# Fitting an antibody to the sheet and helices of a glutaredoxin

The surface this antibody covers is a stretch of beta sheet flanked by helices, with exposed hydrophobic side chains and a cluster of charges at one edge. It belongs to a glutaredoxin family protein from a Solirubrobacterales bacterium, and the binder is an Fv, a pair of heavy and light variable domains. Nothing here has been made or tested: structures and binding outcomes alike are computed.

Target: MRITFLSRPGCHLCDVALDELNSHLKARYAEPGGLRPKDVALDVVNIELDDRLHRRYLERIPVILVDGEEVSDLAFDAERLDAAITLGSEGEG

Starting binder: VH: EVQLVESGAEVKKPGASVKVSCKASGYTFTSSIITWVRQAPGQGLEWMGWILTYDDRTNYAQRLQGRVTMTTDTSTSTAYMELRSLRSDDTAVYYCARFGSLDFSDSSYNPPPWGQGTLVTVSS VL: DIQMTQSPSSLSASVGDRVTITCRASQSIQMALNWYQQKPGKAPKLLISAAFFLQSGVPSRFSGSGSGTDFTLTISSLQPDDFATYYCQQNLYKDLTFGQGTKLEIK

Predicted starting complex, target first:
Amino acid sequence: MRITFLSRPGCHLCDVALDELNSHLKARYAEPGGLRPKDVALDVVNIELDDRLHRRYLERIPVILVDGEEVSDLAFDAERLDAAITLGSEGEG
Amino acid sequence: EVQLVESGAEVKKPGASVKVSCKASGYTFTSSIITWVRQAPGQGLEWMGWILTYDDRTNYAQRLQGRVTMTTDTSTSTAYMELRSLRSDDTAVYYCARFGSLDFSDSSYNPPPWGQGTLVTVSS
Amino acid sequence: DIQMTQSPSSLSASVGDRVTITCRASQSIQMALNWYQQKPGKAPKLLISAAFFLQSGVPSRFSGSGSGTDFTLTISSLQPDDFATYYCQQNLYKDLTFGQGTKLEIK
């Protein structure tokens, strides 16, 4: 499963959400029978690399996607992330 | 399977040009960022630039600006890197690699593929 | 340009040792840090993306940590297969800069 974090340099909200995401994933990684690093790839994507991403997401970053499905914008949402991880794990089967 | 296969080793004289190819297979070529990285003998990795295969937008390392051109041919799923006005310190192994996918549902990105490397020797 | 500085430039360690390699960015790169392993004559191999996510097929003795400007790669118990040069790379800014590398040798 792939988690995409849409960001840009100098985005303060992105720094906050990324710290929350990192802490949350590390906690899930440490749980017995929980999330394993090998099962998840995190990709931090600078929206300024592509004009289409920049136009679409500039007013909405940080945006978190799981396998292309948007789960949050502006703020980290642990419940929506966990729900998306669970669905992605079942579909990966 | 995802593969990047580069063209063969080349020997060039100073002042010449070289064009290295990187043929991709096993994924959607036009959804990627292809980067070029070189490594002189006994030295570290040097980022040269990248190309968006969607629209051929490029970004080059400042030290190479004016001497390097990166292109694609989508009909053959091939990326190219041309380095002009070669000097002896351009002797290196040249790698292509897939460094990103703009299709965020693409699971073939992990691990990202690298080409096998192309040795370019510049000597008189 | 973002500068990436690795420390140490080289080190020697014994099988079973815990090894730590550091990487410092000249300004914040959030978590957009990759770690690569390279053996002589071979292409670099991505070990860790986004500061701490192990890539498929990478042994669990490898781990990464950090965010912002300071990052570490740790090998919890060094194995013979781990002799290589290690590179950090940032991918937040458009210029995908590498650190200068850390050569890991066995005593």

Residues are numbered sequentially along each chain, with no antibody numbering scheme. Binder residues are marked heavy or light. Each step applies script-chosen edits to the running best, initially the starting binder, and is compared with it.

## The charged edge and the proline loop

Step 1 pairs heavy Y54→R in CDR-H2 with light Y93→S in CDR-L3. Heavy Y54 lies against target R52 and hydrogen-bonds to it, while light Y93 rests on target P9. In what direction, if any, would these edits move binding?

Result: Neither way; predicted binding stays put. The arginine forms a salt bridge with target D50 but sits beside the like charge of R52, and the serine gives up P9. Gains and losses may cancel.

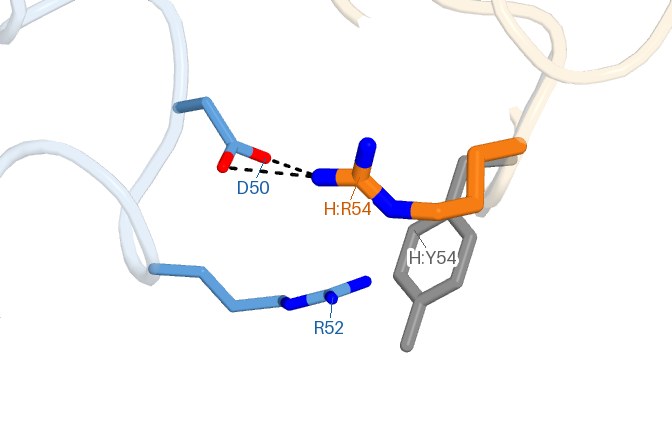
Heavy Y54→R beside target D50 and R52, with the old side chain gray, the new one orange and target residues blue. Only one of the repeated predictions is pictured each time, with dashes for its possible hydrogen bonds; the discussion ignores those that don't recur across predictions.

Step 2 makes heavy R57→K, where the CDR-H2 arginine has a salt bridge with target D51. Briefly: what does this do to binding?

Result: No predicted effect. Lysine keeps the positive charge and the bridge, and elsewhere heavy D106 picks up a backbone hydrogen bond to target R2.

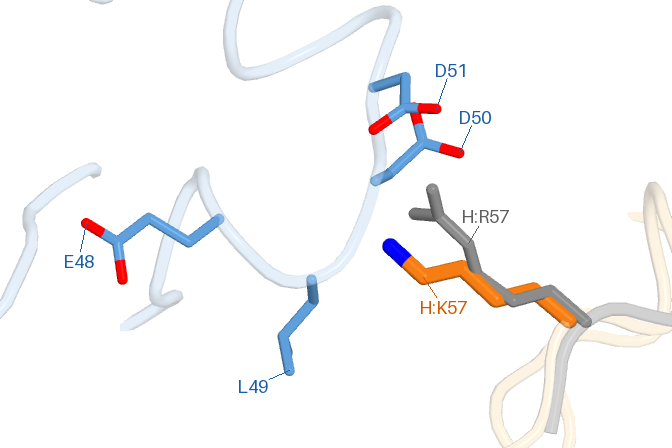
Heavy R57→K with target E48, L49, D50 and D51.

Step 3 tries light Y93→M alone, replacing the ring that rests on target P9. Might this variant be expected to bind more poorly?

Result: No; binding should be similar. Methionine also covers P9, which suggests that this contact needs no aromatic ring.

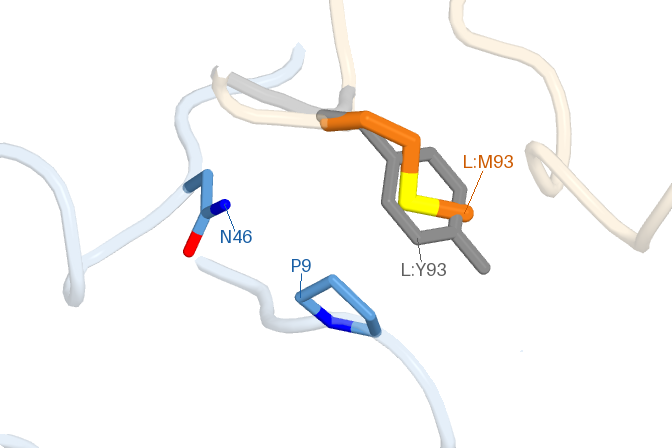
Light Y93→M near target P9 and N46.

## The sheet and its flanking helices

Step 4 combines heavy D106→E, light F53→I and light N91→D. Light F53, in CDR-L2, nestles among target L25, V40, A41 and L42. Heavy D106 only grazes target R2, and light N91 brushes target V44. Is it true that this variant binds more poorly than the running best?

Result: Yes, it is predicted to be weaker. Isoleucine touches target Y29 and L42 but leaves L25, V40 and A41. The glutamate still grazes R2, and the aspartate finds no steady partner. Poorer filling of the hydrophobic patch is a plausible cause, though no edit is isolated.

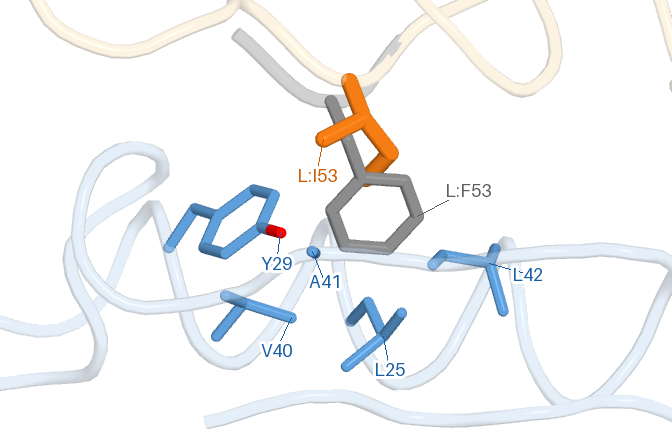
Light F53→I among target L25, Y29, V40, A41 and L42.

Step 5 brings heavy Y54→F, heavy D106→W and light K94→R. The tyrosine hydrogen-bonds to target R52, the aspartate skims target R2, and the CDR-L3 lysine lies along target E48 and L49. What is the expected binding outcome?

Result: Likely impaired, by a wide margin. The complex cannot be modelled reliably, so there are no new contacts to explain it. A lost hydroxyl, a bulky tryptophan and a larger charged group are all suspects.

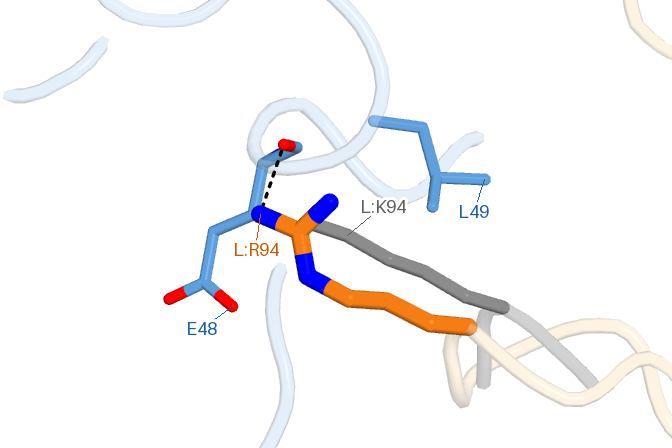
Light K94→R with target E48 and L49.

Step 6 makes heavy F104→Q and light F52→L. Heavy F104, in CDR-H3, sits among target T4, L6, L53 and L65, with a backbone-to-backbone hydrogen bond to target G68. Light F52, in CDR-L2, leans on the target helix bearing N22, L25 and K26. What's the verdict?

Result: Unfavorable, with much weaker predicted binding and no trustworthy placement of the binder. Polar glutamine is a poor match for a leucine-lined pocket, and leucine offers the helix less surface than phenylalanine. Either or both could be responsible.

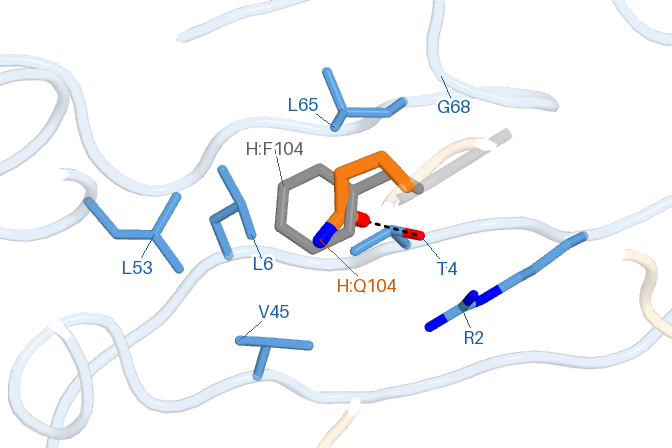
Heavy F104→Q with target residues including T4, L6, L53 and L65.

Step 7 combines heavy L52→I, heavy F104→P and light S49→T. Heavy L52 is at the fringe of target L49, heavy F104 fills its pocket, and light S49, a framework residue, hydrogen-bonds to the backbone of target L42. Which way, if any, would binding move?

Result: Downward, in the prediction. Isoleucine and threonine behave like the residues they replace. Proline keeps target L53 and L65 but loses T4, L6 and the bond to G68, as expected of a small residue with no backbone NH. That makes it the likeliest cause, though it is not tested alone.

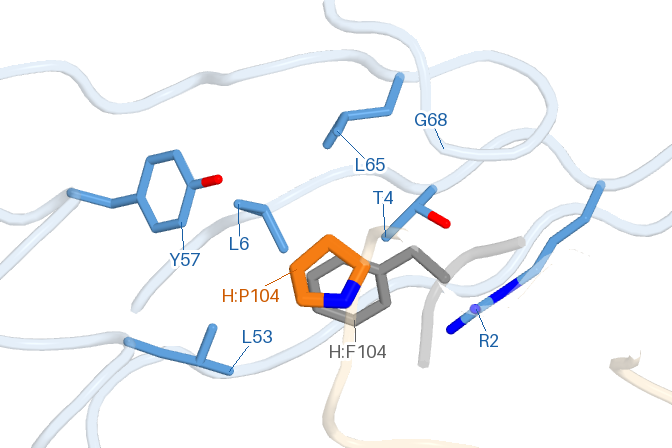
Heavy F104→P with target residues including T4, L6, L53, L65 and G68.

## Around target L49

Step 8 is heavy W50→Y, at a CDR-H2 tryptophan that presses on target L49. In brief, what happens to binding?

Result: No effect is predicted. Tyrosine meets the same leucine, so the smaller ring appears sufficient.

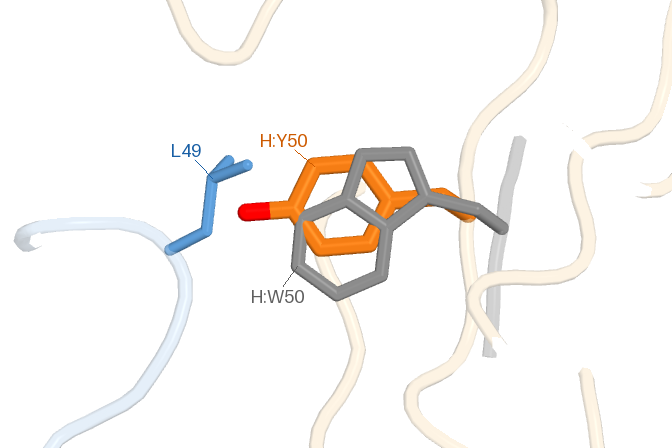
Heavy W50→Y beside target L49.

Step 9 groups heavy R57→S, light L54→H and light K94→Y. Heavy R57 pairs with target D51, light L54 brushes target P37, K38 and V40, and light K94 runs along target E48 and L49. Might we expect poorer binding?

Result: No; it should be similar. Serine and histidine make no lasting contact. Tyrosine keeps E48 and L49 and hydrogen-bonds to the E48 backbone, while heavy Y109 gains hydrogen bonds to target R2 and D43. Either these make up for the lost salt bridge, or the bridge contributes little.

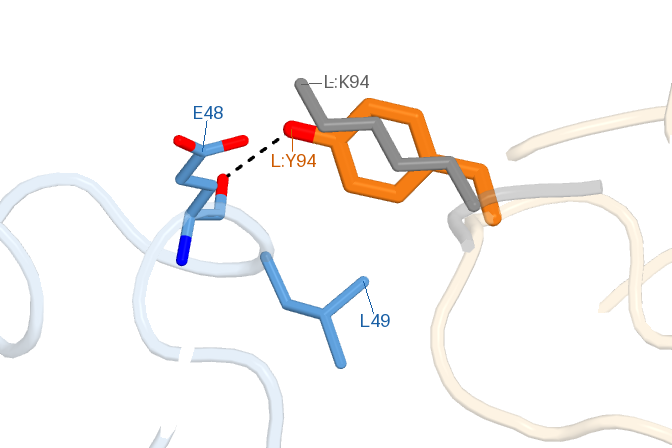
Light K94→Y with target E48 and L49.

## The light chain along the helix and strand

Step 10 makes light F52→W, changing the ring that leans on target N22, L25 and K26. A colleague suspects this binds more poorly than the running best. Is that so?

Result: No, it is predicted to bind more strongly, and it becomes the running best. Tryptophan keeps the old contacts, extends to target Y29 and hydrogen-bonds to N22. A broad ring with an NH donor seems to suit this partly polar helix face, and as the only edit it earns the credit.

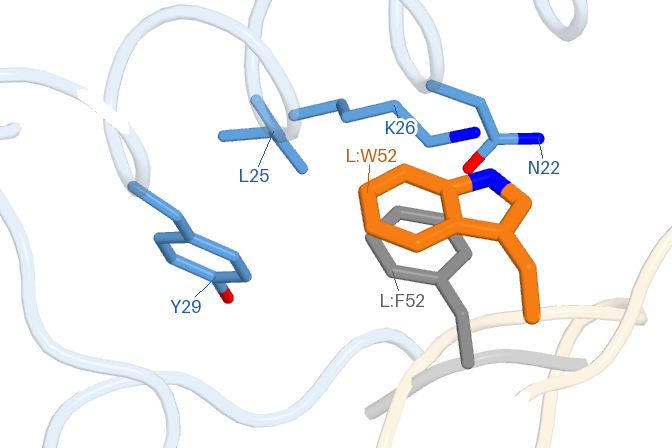
Light F52→W against target N22, L25, K26 and Y29.

Step 11 pairs light A32→G with light L54→I. The CDR-L1 alanine touches target V44, while the leucine now has no steady partner. What outcome is expected relative to the running best?

Result: Binding is likely impaired. Glycine loses V44, and isoleucine only grazes target P37. Removing the methyl group may leave a gap and loosen the loop, although the branched isoleucine could contribute too.

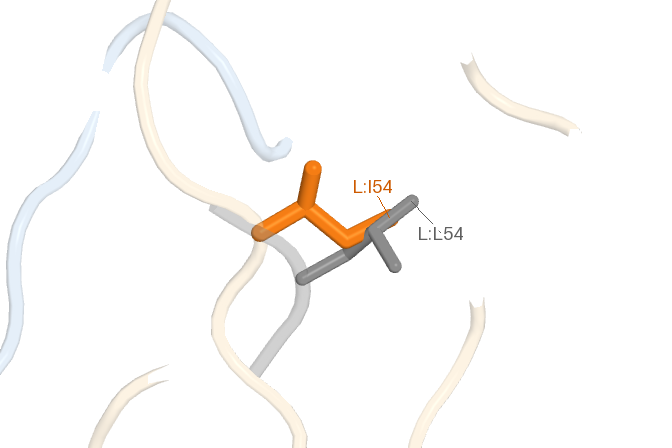
Light L54→I, with no target residue close enough to be drawn.

## CDR3 loops and the charged edge

Step 12 combines heavy Y54→R with light L92→F. Heavy Y54 now lies against target D50 and R52, hydrogen-bonding to D50. Light L92, in CDR-L3, touches target P9 and makes a backbone hydrogen bond to target N46. What's the verdict on this pair?

Result: Favorable: predicted binding improves, and both edits carry forward. Phenylalanine keeps the hydrogen bond and spreads over target R8, P9, V44 and N46. Arginine again bridges to D50 while sitting near R52, and heavy W50 slips off target L49. The wider packing is a tempting explanation, since the arginine brought no net gain in step 1, but it had a different partner edit there.

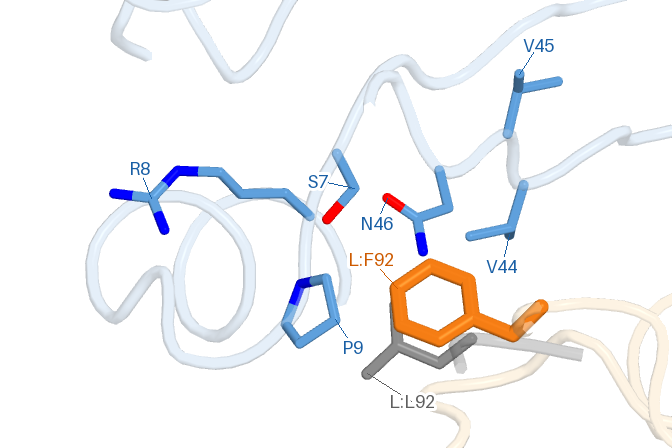
Light L92→F with target residues including R8, P9, V44 and N46.

Step 13 makes heavy L102→F, heavy P112→Y and light N91→L. Heavy L102, in CDR-H3, rests on target D50, and the other two have no steady contact. In what direction, if any, would binding move?

Result: Upward, by prediction, and all three edits join the running best. Phenylalanine adds target L49 and L53, the leucine just reaches L49, and the tyrosine stays clear. Heavy F104 gains target V45 but loses its bond to G68, and heavy Y109 settles on target D43 and V45. More hydrophobic coverage probably helps, though the edits' shares cannot be separated.

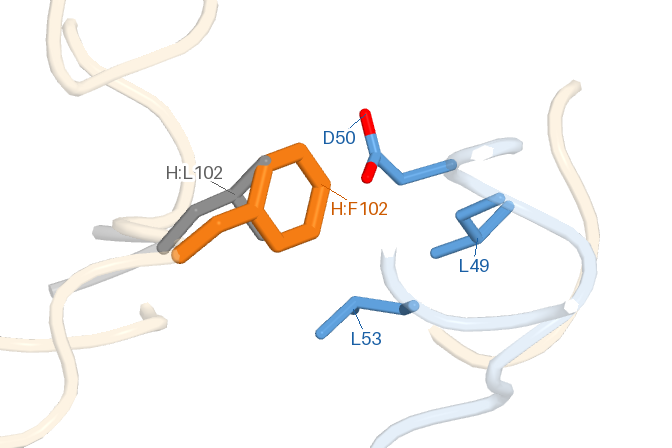
Heavy L102→F with target L49, D50 and L53.

## The rim of the interface

Step 14 tries heavy R54→K and heavy S107→L. The arginine now sits near target R52 without a salt bridge, and the CDR-H3 serine has a backbone hydrogen bond to target R2. Briefly: these edits and binding?

Result: No predicted change. Neither new residue holds a contact, so relief of charge repulsion may offset the lost hydrogen bond, or both may be minor.

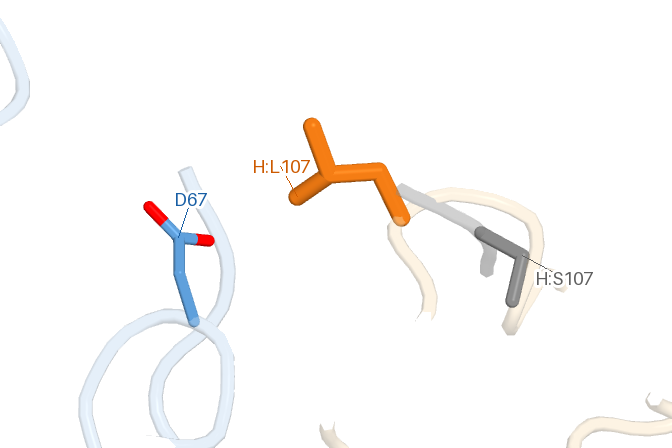
Heavy S107→L near target D67, with the old binder laid onto the new pose.

Step 15 pairs heavy S107→R with light Y93→H, at the residues that meet target R2 and P9 respectively. Might this variant bind more poorly?

Result: No; similar binding is expected. Arginine trades the R2 bond for a salt bridge with target D67, and histidine stays on P9. Heavy R57 loses a bridge to target D50 and nearby packing shifts, so the changes may even out.

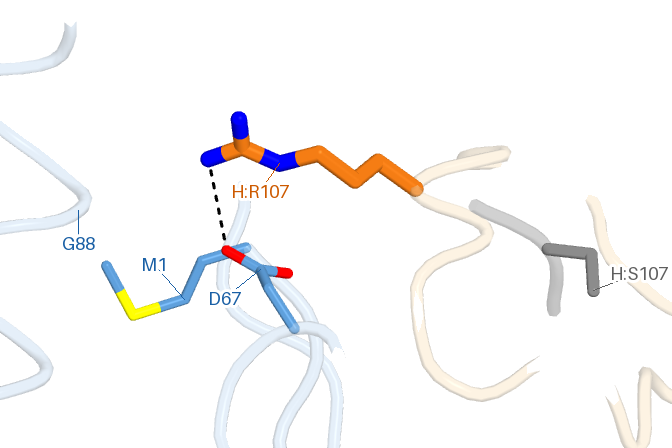
Heavy S107→R with target M1, D67 and G88, with the old binder laid onto the new pose.

Step 16 makes heavy R57→T alone, at an arginine that now bridges to target D50 and D51. Is it true that this variant binds more poorly?

Result: No, predicted binding is comparable, even though threonine makes no steady contact. Salt bridges at an edge often add little because water competes for the charges, which would fit the lysine and serine variants too.

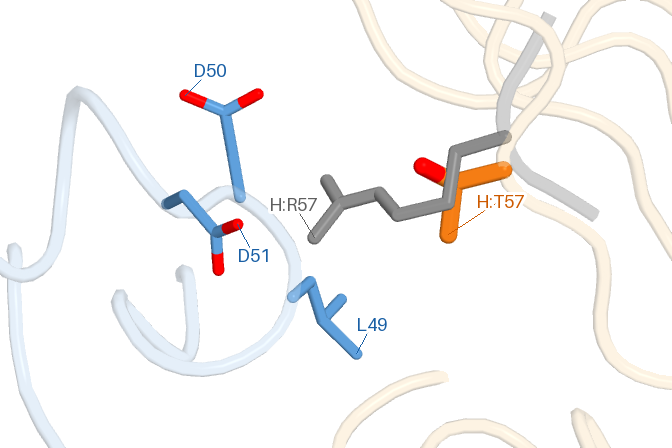
Heavy R57→T with target L49, D50 and D51.

Step 17 combines heavy L52→A with light Y93→F. The leucine skims target D50 and the tyrosine rests on target P9. What is the expected outcome?

Result: Likely comparable to the running best. Alanine drops a marginal contact, and phenylalanine covers P9 without the hydroxyl. Neither lost group appears to do much.

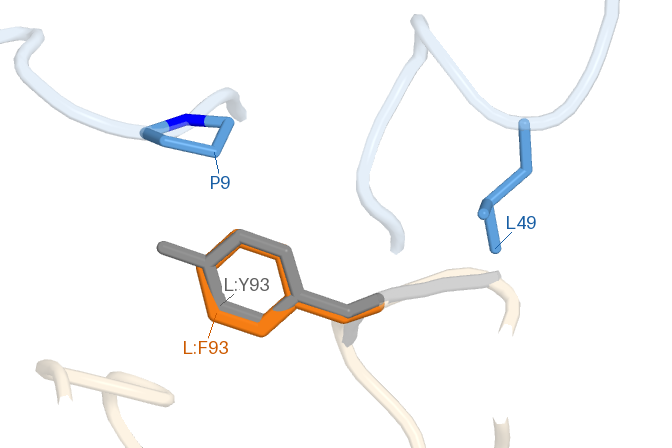
Light Y93→F with target P9 and L49.

## What this target wants

The best design overall comes from step 13. It carries heavy Y54→R, L102→F and P112→Y, with light F52→W, N91→L and L92→F. Its interface is modelled with confidence, and it is predicted to bind far better than the start.

Final binder: VH: EVQLVESGAEVKKPGASVKVSCKASGYTFTSSIITWVRQAPGQGLEWMGWILTRDDRTNYAQRLQGRVTMTTDTSTSTAYMELRSLRSDDTAVYYCARFGSFDFSDSSYNPYPWGQGTLVTVSS VL: DIQMTQSPSSLSASVGDRVTITCRASQSIQMALNWYQQKPGKAPKLLISAAWFLQSGVPSRFSGSGSGTDFTLTISSLQPDDFATYYCQQLFYKDLTFGQGTKLEIK

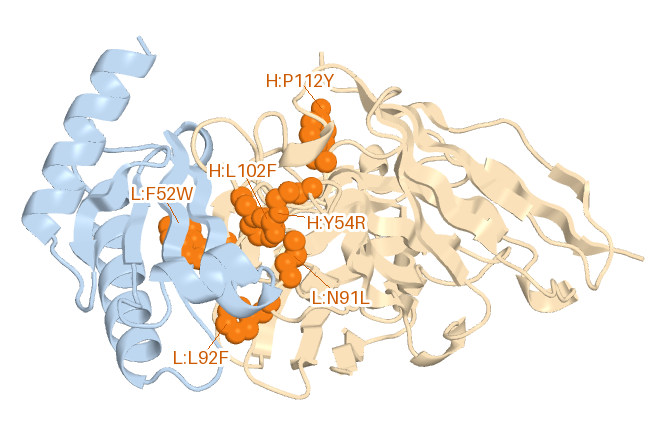
The whole final complex, with the target pale blue, the binder pale orange and side chains that differ from the start as orange spheres.

The predictions favor broad aromatic packing. The clearest case is tryptophan at light 52, covering the target helix and hydrogen-bonding to N22. Evidence from combined edits supports phenylalanine at heavy 104 in the pocket of target L6, L53 and L65, at heavy 102 over target L49 and L53, at light 53 against target L25, V40 and L42, and at light 92 between target P9 and V44. It also supports keeping the small alanine at light 32 against target V44.

The rim looks more forgiving. Heavy 57 needs no charge, light 93 accepts varied side chains, and variants with new salt bridges do not reliably score as stronger predicted binders.

The predictions argue against polar residues or proline at heavy 104, smaller aliphatic residues at light 52 and 53, and glycine at light 32, although each appears only alongside other edits. They also warn against combining heavy Y54→F, heavy D106→W and light K94→R.